# Reshaping a minibinder for a Pedobacter NTF2 family protein

The target is a nuclear transport factor 2 (NTF2) family protein from Pedobacter, possibly a single domain of it.

Target sequence: MIKKQQVYDLLMSMETKDYTALNVIHPTRFIQHNLQIEDGLEGMTRQLQNSPDGIKVCVQRIFRDGDYVFAHVETILEKAQISFNVFRFDQDKIVEHWDNIQEKQPLNLAGRSMIDGETVSRDLHKTEQNKALASQLQTDIFLHGRADQLASYFDGDAYIQHNPWLSDEIGSIKKVISEWVSAEKIMEYQTVHQVLGEGNFVLLMSEGYFHGAHTSFYDVQN

Starting minibinder: MGEKYFGAQLIDEKGNKTGSFPGAWVLMNILTTPDATLDEAIEFAESQLEYLKEEDDGSEASKLNIDFVEKLLKVLKKVKEEQQ

In silico complex, binder last:
Amino acid sequence: MIKKQQVYDLLMSMETKDYTALNVIHPTRFIQHNLQIEDGLEGMTRQLQNSPDGIKVCVQRIFRDGDYVFAHVETILEKAQISFNVFRFDQDKIVEHWDNIQEKQPLNLAGRSMIDGETVSRDLHKTEQNKALASQLQTDIFLHGRADQLASYFDGDAYIQHNPWLSDEIGSIKKVISEWVSAEKIMEYQTVHQVLGEGNFVLLMSEGYFHGAHTSFYDVQN
Amino acid sequence: MGEKYFGAQLIDEKGNKTGSFPGAWVLMNILTTPDATLDEAIEFAESQLEYLKEEDDGSEASKLNIDFVEKLLKVLKKVKEEQQ
């Protein structure tokens, strides 16, 4: 709770201009993985100093896994951005930050925004089970070439299975697309940086190649 | 079914995360939407392609995204033709 609130306040500080929110950052040990931001506390201080008036920040969901805090954030100035943010604590201070930033796209196929959905985690006792299943499925699909499992992975079936029986039109489409993705090596998964979870939420932080381009992947399963 | 969230961001030669990859997001939407029909997937991909072309700033990222969605759309349309 305290660490989630500190991260929430830090992210909101871009809107509120509350410099006391920076107190959670370690004064001499802070590693910034967004290379557009200067390293160290000075870098975050400058981000706050340069934050434009009128910016709106919405922290849509937040979860904690040990020393790590994840936040899913919408930031609105002239256009909206959706970001995944991860902070690592060493004891009481933040010492590391990662992000993954997307320009907010139009509504998805289901008619919802990129960030809509549940805001609070459930099933906290299943955290480690969910993390293990997500890791195993991602490994099977992307490292071992089990493209036939891709649709099941993203439909919310977290169990590793033999080729699921596809009995309808939509299942056949997902199978064809998954085979195409595998055959063309559309998603070439190279490195898992972190697997973080709280209950039903699991974040996989990775990098590799998508459509031949070096790419950072952040995937939140629910 | 709970929502799934996917972010893909290009990494340049210096290690900077630069352009977003909405083409990847389009793919994941089609794969993760449980009740979508083939026609709906095609219409979605067409709408997203139009949006990407309107927002095209000439960048390598924009060209990459447009190229990907065009290829995805070709695959979807081929599936539809084979069903007829």

Every structure here is computed, and every verdict on binding is drawn from those models, with nothing measured.

## The strand and the helices beside it

Where does the binder candidate Lys4Ile/Phe21His/Phe68Tyr belong: stronger, weaker or unchanged? It is predicted to be weaker, so the starting design remains the reference, the one to beat. In the binder's opening loop, Ile4 gives up lysine's hydrogen bond to target Gln221 and its contacts with target Phe154 and Asp155. His21, in a later loop, still meets target Phe210, and Tyr68 in the third helix keeps all its neighbors. Both add polarity to largely hydrophobic surroundings, but any of the three swaps could be responsible.

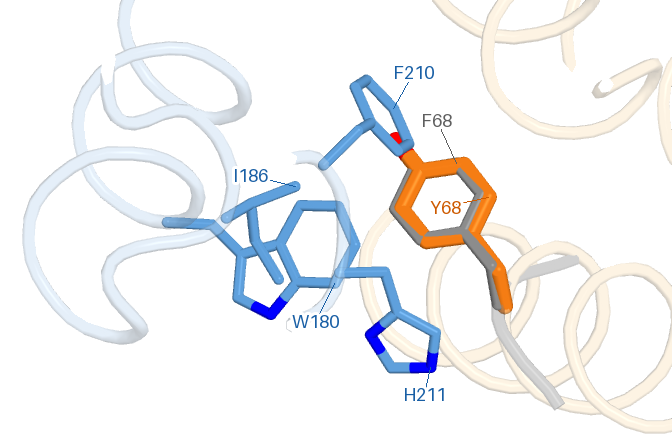
Phe68Tyr beside target Trp180, Ile186, Phe210 and His211, with the old side chain gray, the new one orange and target residues blue. These views use one predicted model apiece and draw its polar contacts as dashes; the text follows the consensus of the predictions, so the two can differ.

Does Leu31Ile bring stronger binding? Yes, the prediction improves, and this candidate becomes the reference. In the binder's first helix, leucine lies against target Lys174 and Ile177. Isoleucine keeps the Ile177 contact and a backbone hydrogen bond to Lys174 while reaching target Leu150 and Phe154. Branching closer to the backbone probably suits this hydrophobic patch.

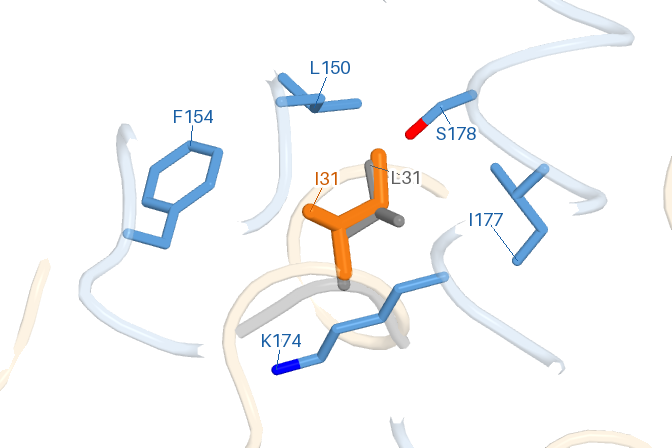
Leu31Ile with target Leu150, Phe154, Lys174, Ile177 and Ser178.

Would Lys4Arg/Gly7Gln/Phe21Glu bind better or worse than the reference? Neither, according to the model, and it is set aside. Arg4 trades target Phe154 for a salt bridge with target Asp219. Gln7, on the binder's strand, keeps glycine's backbone pairing with target Tyr218 and adds hydrogen bonds to target Ile82 and Asn100. Glu21 stays against target Phe210 and bonds to target Thr215. The cost of pulling these polar groups out of water may cancel their new bonds.

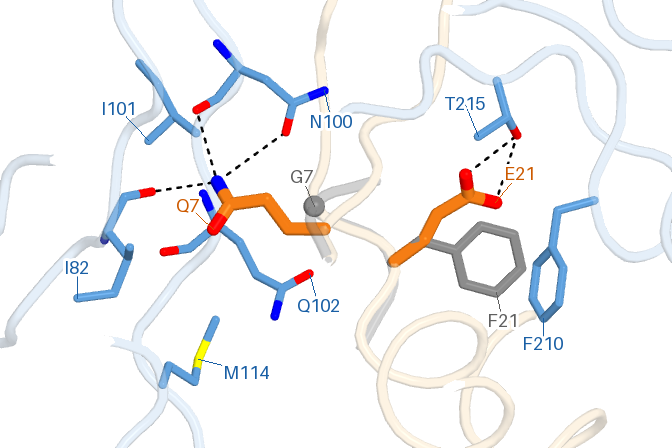
Gly7Gln and Phe21Glu among target Ile82, Asn100, Gln102, Phe210 and Thr215.

## Around the target's Gln105 loop

Is Trp25Tyr a stronger binder, a weaker one or no different? The model calls it weaker. Tryptophan in the first helix spans target Gln105, Asn108 and Met114, whereas tyrosine misses Asn108. Binder Asn29 also loses a hydrogen bond to the backbone of target Leu109. The broader ring seems to cover this loop better.

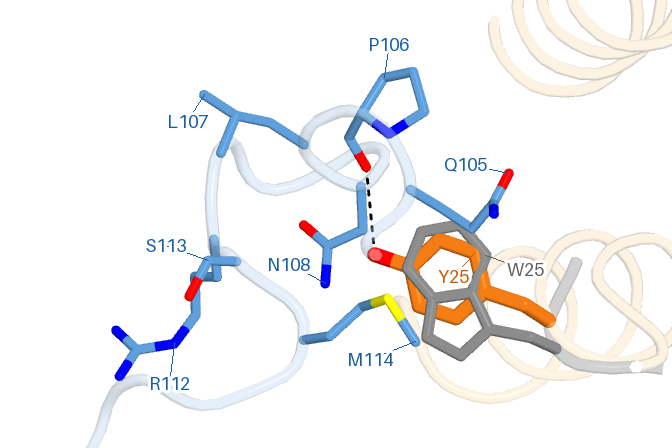
Trp25Tyr against target Gln105, Pro106, Asn108 and Met114.

Does Gln48Leu strengthen binding? No, predicted binding weakens. Glutamine in the second helix only grazes target Gln105, Pro106 and Leu107, and leucine brushes Gln105 alone. Nearby, binder Tyr51 loses contact with Pro106. A polar side chain may suit this rim better, though such faint contacts make a thin explanation.

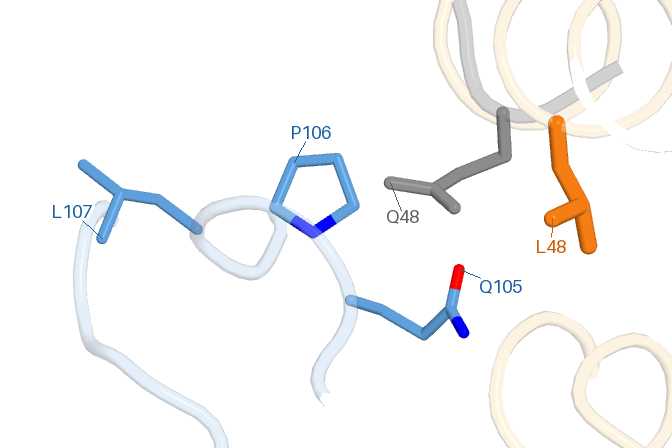
Gln48Leu near target Gln105, Pro106 and Leu107.

## The edges and the helical face

Would Gly2Lys do better or worse than the reference? It is predicted to do about the same and is not kept. Near the binder's N-terminus, lysine turns a glancing encounter with target Asn222 into a proper contact. A flexible side chain at a chain end probably has little to offer.

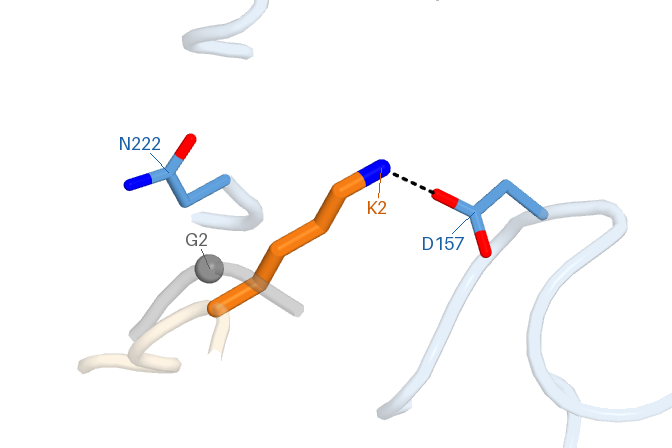
Gly2Lys near target Asp157 and Asn222.

How should Trp25Arg/Tyr51Trp/Leu76Met be sorted: stronger, weaker or level? It goes with the predicted weaker binders. Arg25 hydrogen-bonds to target Gln105 but, like tyrosine before it, misses target Asn108. Trp51 in the second helix adds Gln105 to its contact with target Pro106, and Met76 in the third reaches target Ile173 as well as Ile177. Losing Trp25 is a plausible cause, although the swaps are not separated here.

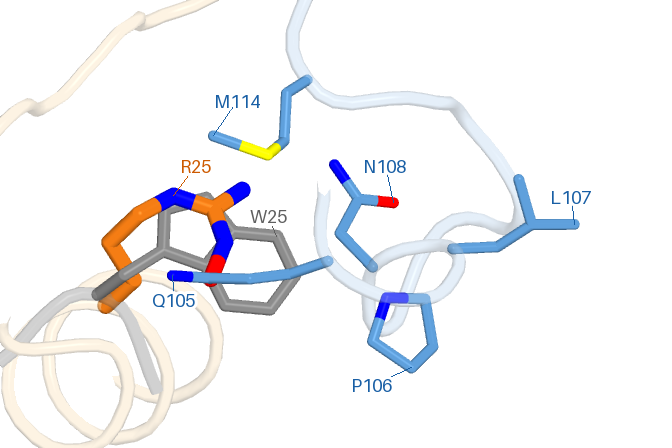
Trp25Arg beside target Gln105, Pro106, Asn108 and Met114.

Does Asp35Asn tighten binding? No, it matches the reference in the prediction and is left behind. Aspartate in this binder loop has no consistent target partner, and asparagine merely skims target Ile170. Removing a charge this far out appears to matter little.

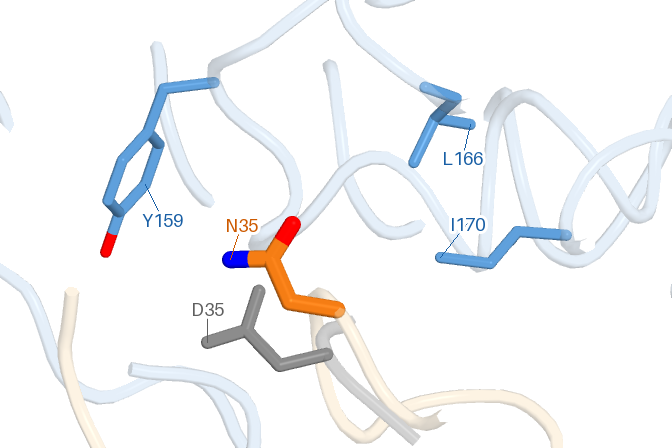
Asp35Asn near target Tyr159, Leu166 and Ile170.

Would Phe44Leu/Tyr51Lys/Phe68His bind better or worse? Worse, says the model. In the second helix, Leu44 holds target Leu109 but lets go of Asn108, while Lys51 hardly reaches target Pro106, where tyrosine rested. His68 gains a hydrogen bond to target His211 but loses Ile186. Giving up three large aromatic side chains likely costs too much packing, though their individual shares are unknown.

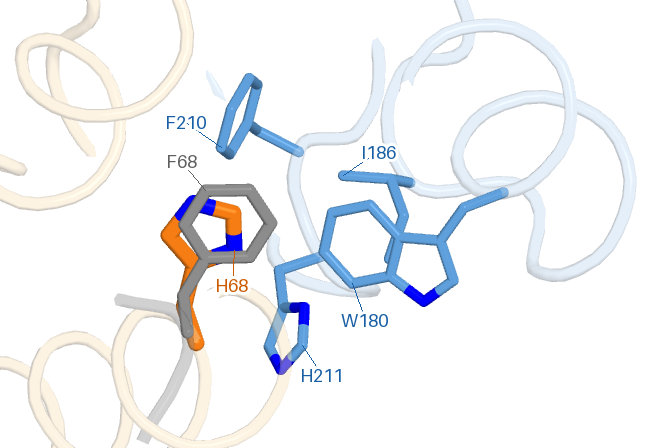
Phe68His with target Trp180, Ile186, Phe210 and His211.

Stronger, weaker or unchanged: which describes Ala41Met? Predicted binding is unchanged, so the reference keeps alanine. Alanine in the second helix makes no lasting target contact, while the longer methionine reaches target Ile173. The hydrophobic pairing makes chemical sense, but is evidently insufficient alone.

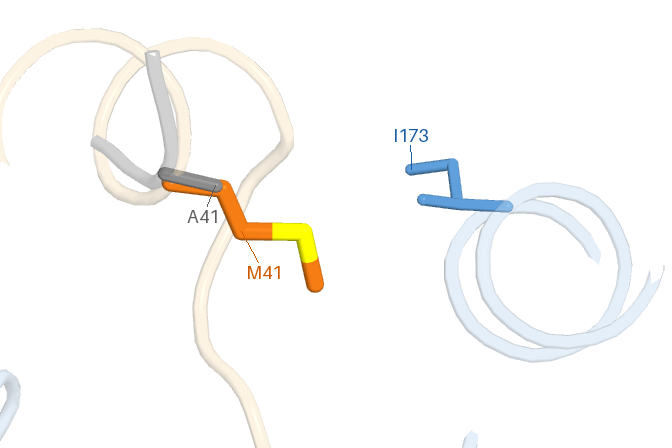
Ala41Met beside target Ile173.

Does Ala8Ser improve on the reference? No, the two are modelled as about equal, and alanine stays. This strand position lightly touches target Asn100, Gln102 and the Thr215 to Phe217 stretch. With serine it hydrogen-bonds to Asn100, but through its backbone rather than the new hydroxyl. Binder Phe6 meanwhile loses target Phe217, so gains and losses may balance.

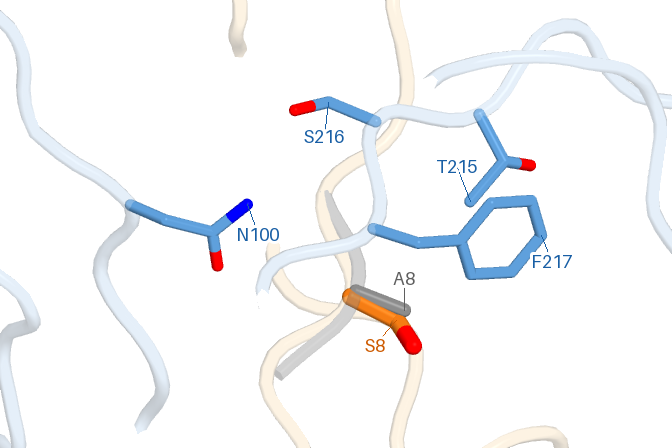
Ala8Ser with target Asn100, Thr215, Ser216 and Phe217.

Would Gly23Ala/Leu38Tyr/Glu55Ile fare better or worse? The prediction is worse. Ala23 in the first helix just brushes target Phe210, as glycine does. In the second helix, Tyr38 keeps target Ile173 and adds a hydrogen bond to the backbone of target Gly171, while Ile55 abandons glutamate's salt bridge with target Lys79. That missing charge pair is one suspect, but contacts also disappear at binder positions 31, 51 and 64.

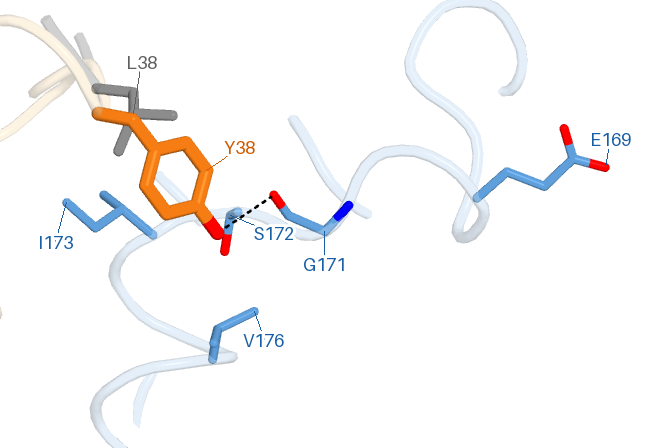
Leu38Tyr beside target Glu169, Gly171, Ile173 and Val176.

## Near target Trp180 and His211

Is Phe68Trp a gain, a loss or a draw? It is a predicted draw, and phenylalanine stays. Both rings touch target Trp180, Ile186, Phe210 and His211. The site seems to have room for a bigger aromatic group without rewarding it.

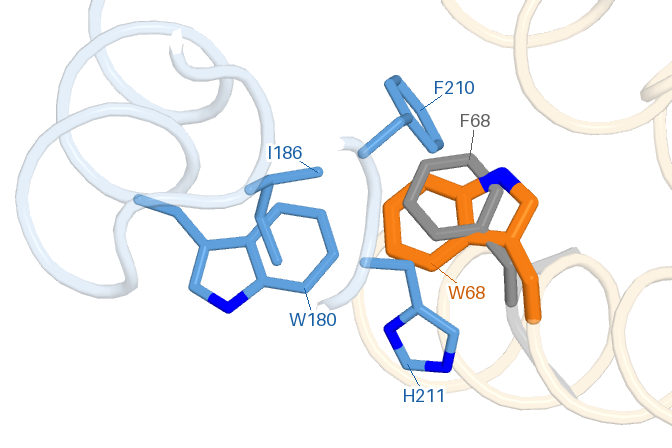
Phe68Trp among target Trp180, Ile186, Phe210 and His211.

Does Val75Ile produce a stronger binder? No, modelled binding weakens. Either side chain rests against target Trp180 from the third helix, and the extra carbon finds no new partner. Contacts shift elsewhere, with binder Ile11 losing target Glu207, so the added bulk may nudge the binder. The local contacts do not explain the drop.

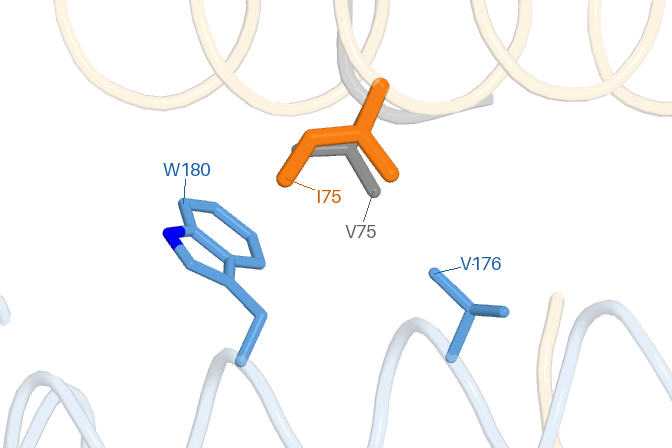
Val75Ile next to target Val176 and Trp180.

Would Ala41Met/Leu64Ile/Lys77Arg bind better or worse than the reference? Better, by prediction, and it becomes the new reference with Ile31 retained. Met41 now reaches both target Ile173 and Lys174. In the third helix, Ile64 touches target His211 as leucine does, and position 77 stays clear of the target with either side chain. Binder Phe21 also gains target Ala213 and Thr215. Since Ala41Met alone makes no predicted difference, the benefit presumably involves the other swaps or the combination.

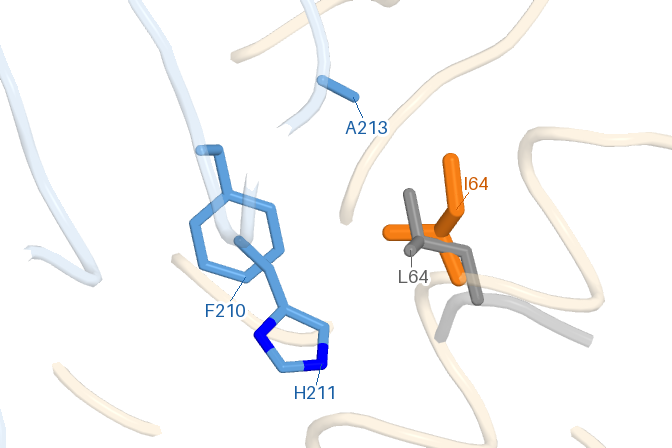
Leu64Ile beside target Phe210, His211 and Ala213.

Which bin takes Ile64His: stronger, weaker or no change? The model puts it under weaker. Histidine keeps the contact with target His211, hydrogen-bonds to its backbone and reaches target Ala213, while binder Lys71 loses target Trp180. An aliphatic side chain may simply sit better here than a polar ring, even one that makes an extra bond.

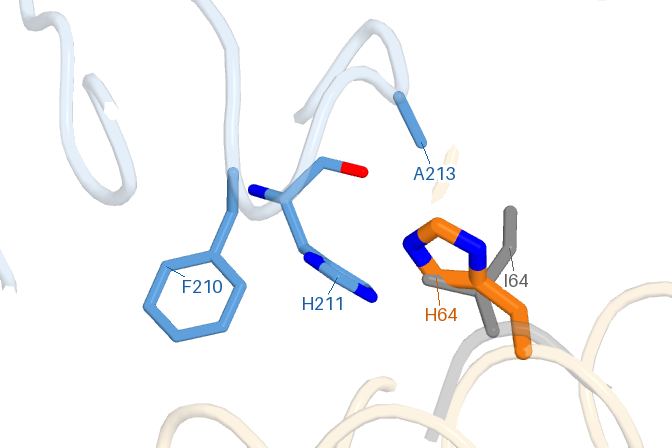
Ile64His beside target Phe210, His211 and Ala213.

## Along the binder's N-terminal stretch

Does Lys4Gln bring stronger binding? No, it is expected to match the reference, so lysine stays. In the current reference, lysine only skims target Phe154, Gly156, Val220 and Gln221. Glutamine forms a hydrogen bond with target Asp219, but binder Glu3 loses its packing against target Arg112. This loop seems able to exchange partners with little net effect.

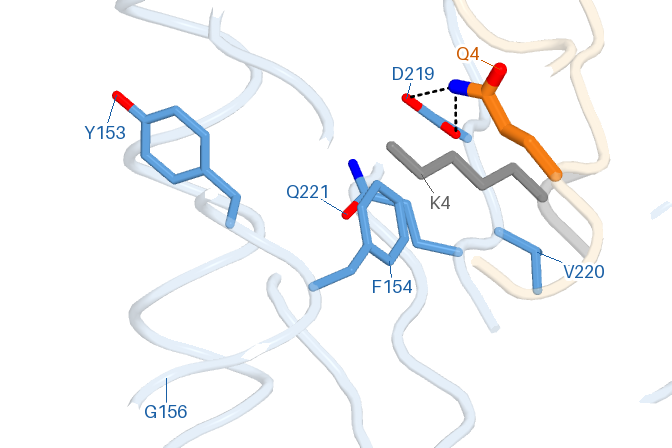
Lys4Gln near target Phe154, Gly156, Asp219, Val220 and Gln221.

Would Ile11Pro bind better or worse? Far worse in the prediction, and it is discarded. On the binder's strand, isoleucine contacts target Glu207, His214, Thr215 and Ser216, and pairs backbone to backbone with His214. Proline merely rests against His214, with the hydrogen bond gone. It has no amide hydrogen to donate and fits poorly in a paired strand, which probably compounds the lost packing.

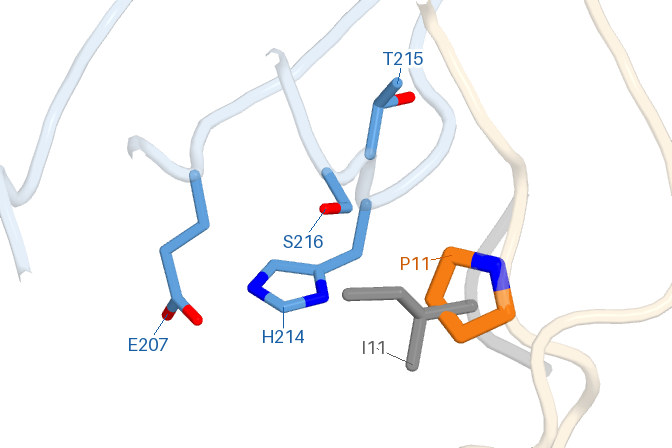
Ile11Pro with target Glu207, His214, Thr215 and Ser216.

## What the target wants

The best design overall carries Leu31Ile/Ala41Met/Leu64Ile/Lys77Arg. It is predicted to bind far better than the start, with a confidently modelled interface.

Final minibinder: MGEKYFGAQLIDEKGNKTGSFPGAWVLMNIITTPDATLDEMIEFAESQLEYLKEEDDGSEASKINIDFVEKLLKVLRKVKEEQQ

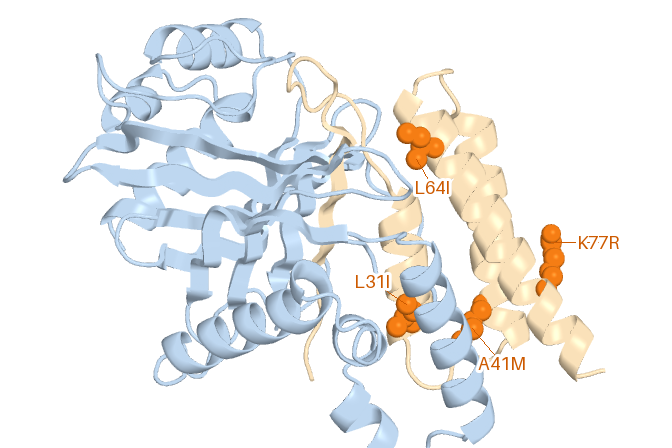
The final complex, with the target pale blue, the binder pale orange and the side chains that differ from the start as orange spheres.

The predictions favor an intact binder strand, with positions 5, 7, 9 and 11 pairing with the backbones of target Val220, Tyr218, Ser216 and His214. Position 11 suits a residue like isoleucine that supplies both backbone bonding and bulk, so avoid proline. Binder Tyr5 and Phe6 add extensive aromatic contacts, though neither is varied here.

On the helices, the models favor isoleucine at binder position 31, facing target Ile177, and tryptophan at 25, across target Gln105, Asn108 and Met114. Position 68 takes phenylalanine or tryptophan, while 64 prefers isoleucine to histidine and 75 prefers valine to isoleucine. Met41, Ile64 and Arg77 earn their predicted gain as a set. Keep Gln48 rather than leucine. Binder Phe44, Tyr51 and the Glu55 salt bridge also look worth preserving, though that evidence comes only from combined swaps.

Single polar swaps at binder positions 2, 4, 8 and 35 change little. What the predictions favor is well-fitted hydrophobic packing around the paired strand, and an extra hydrogen bond is no guarantee of a gain.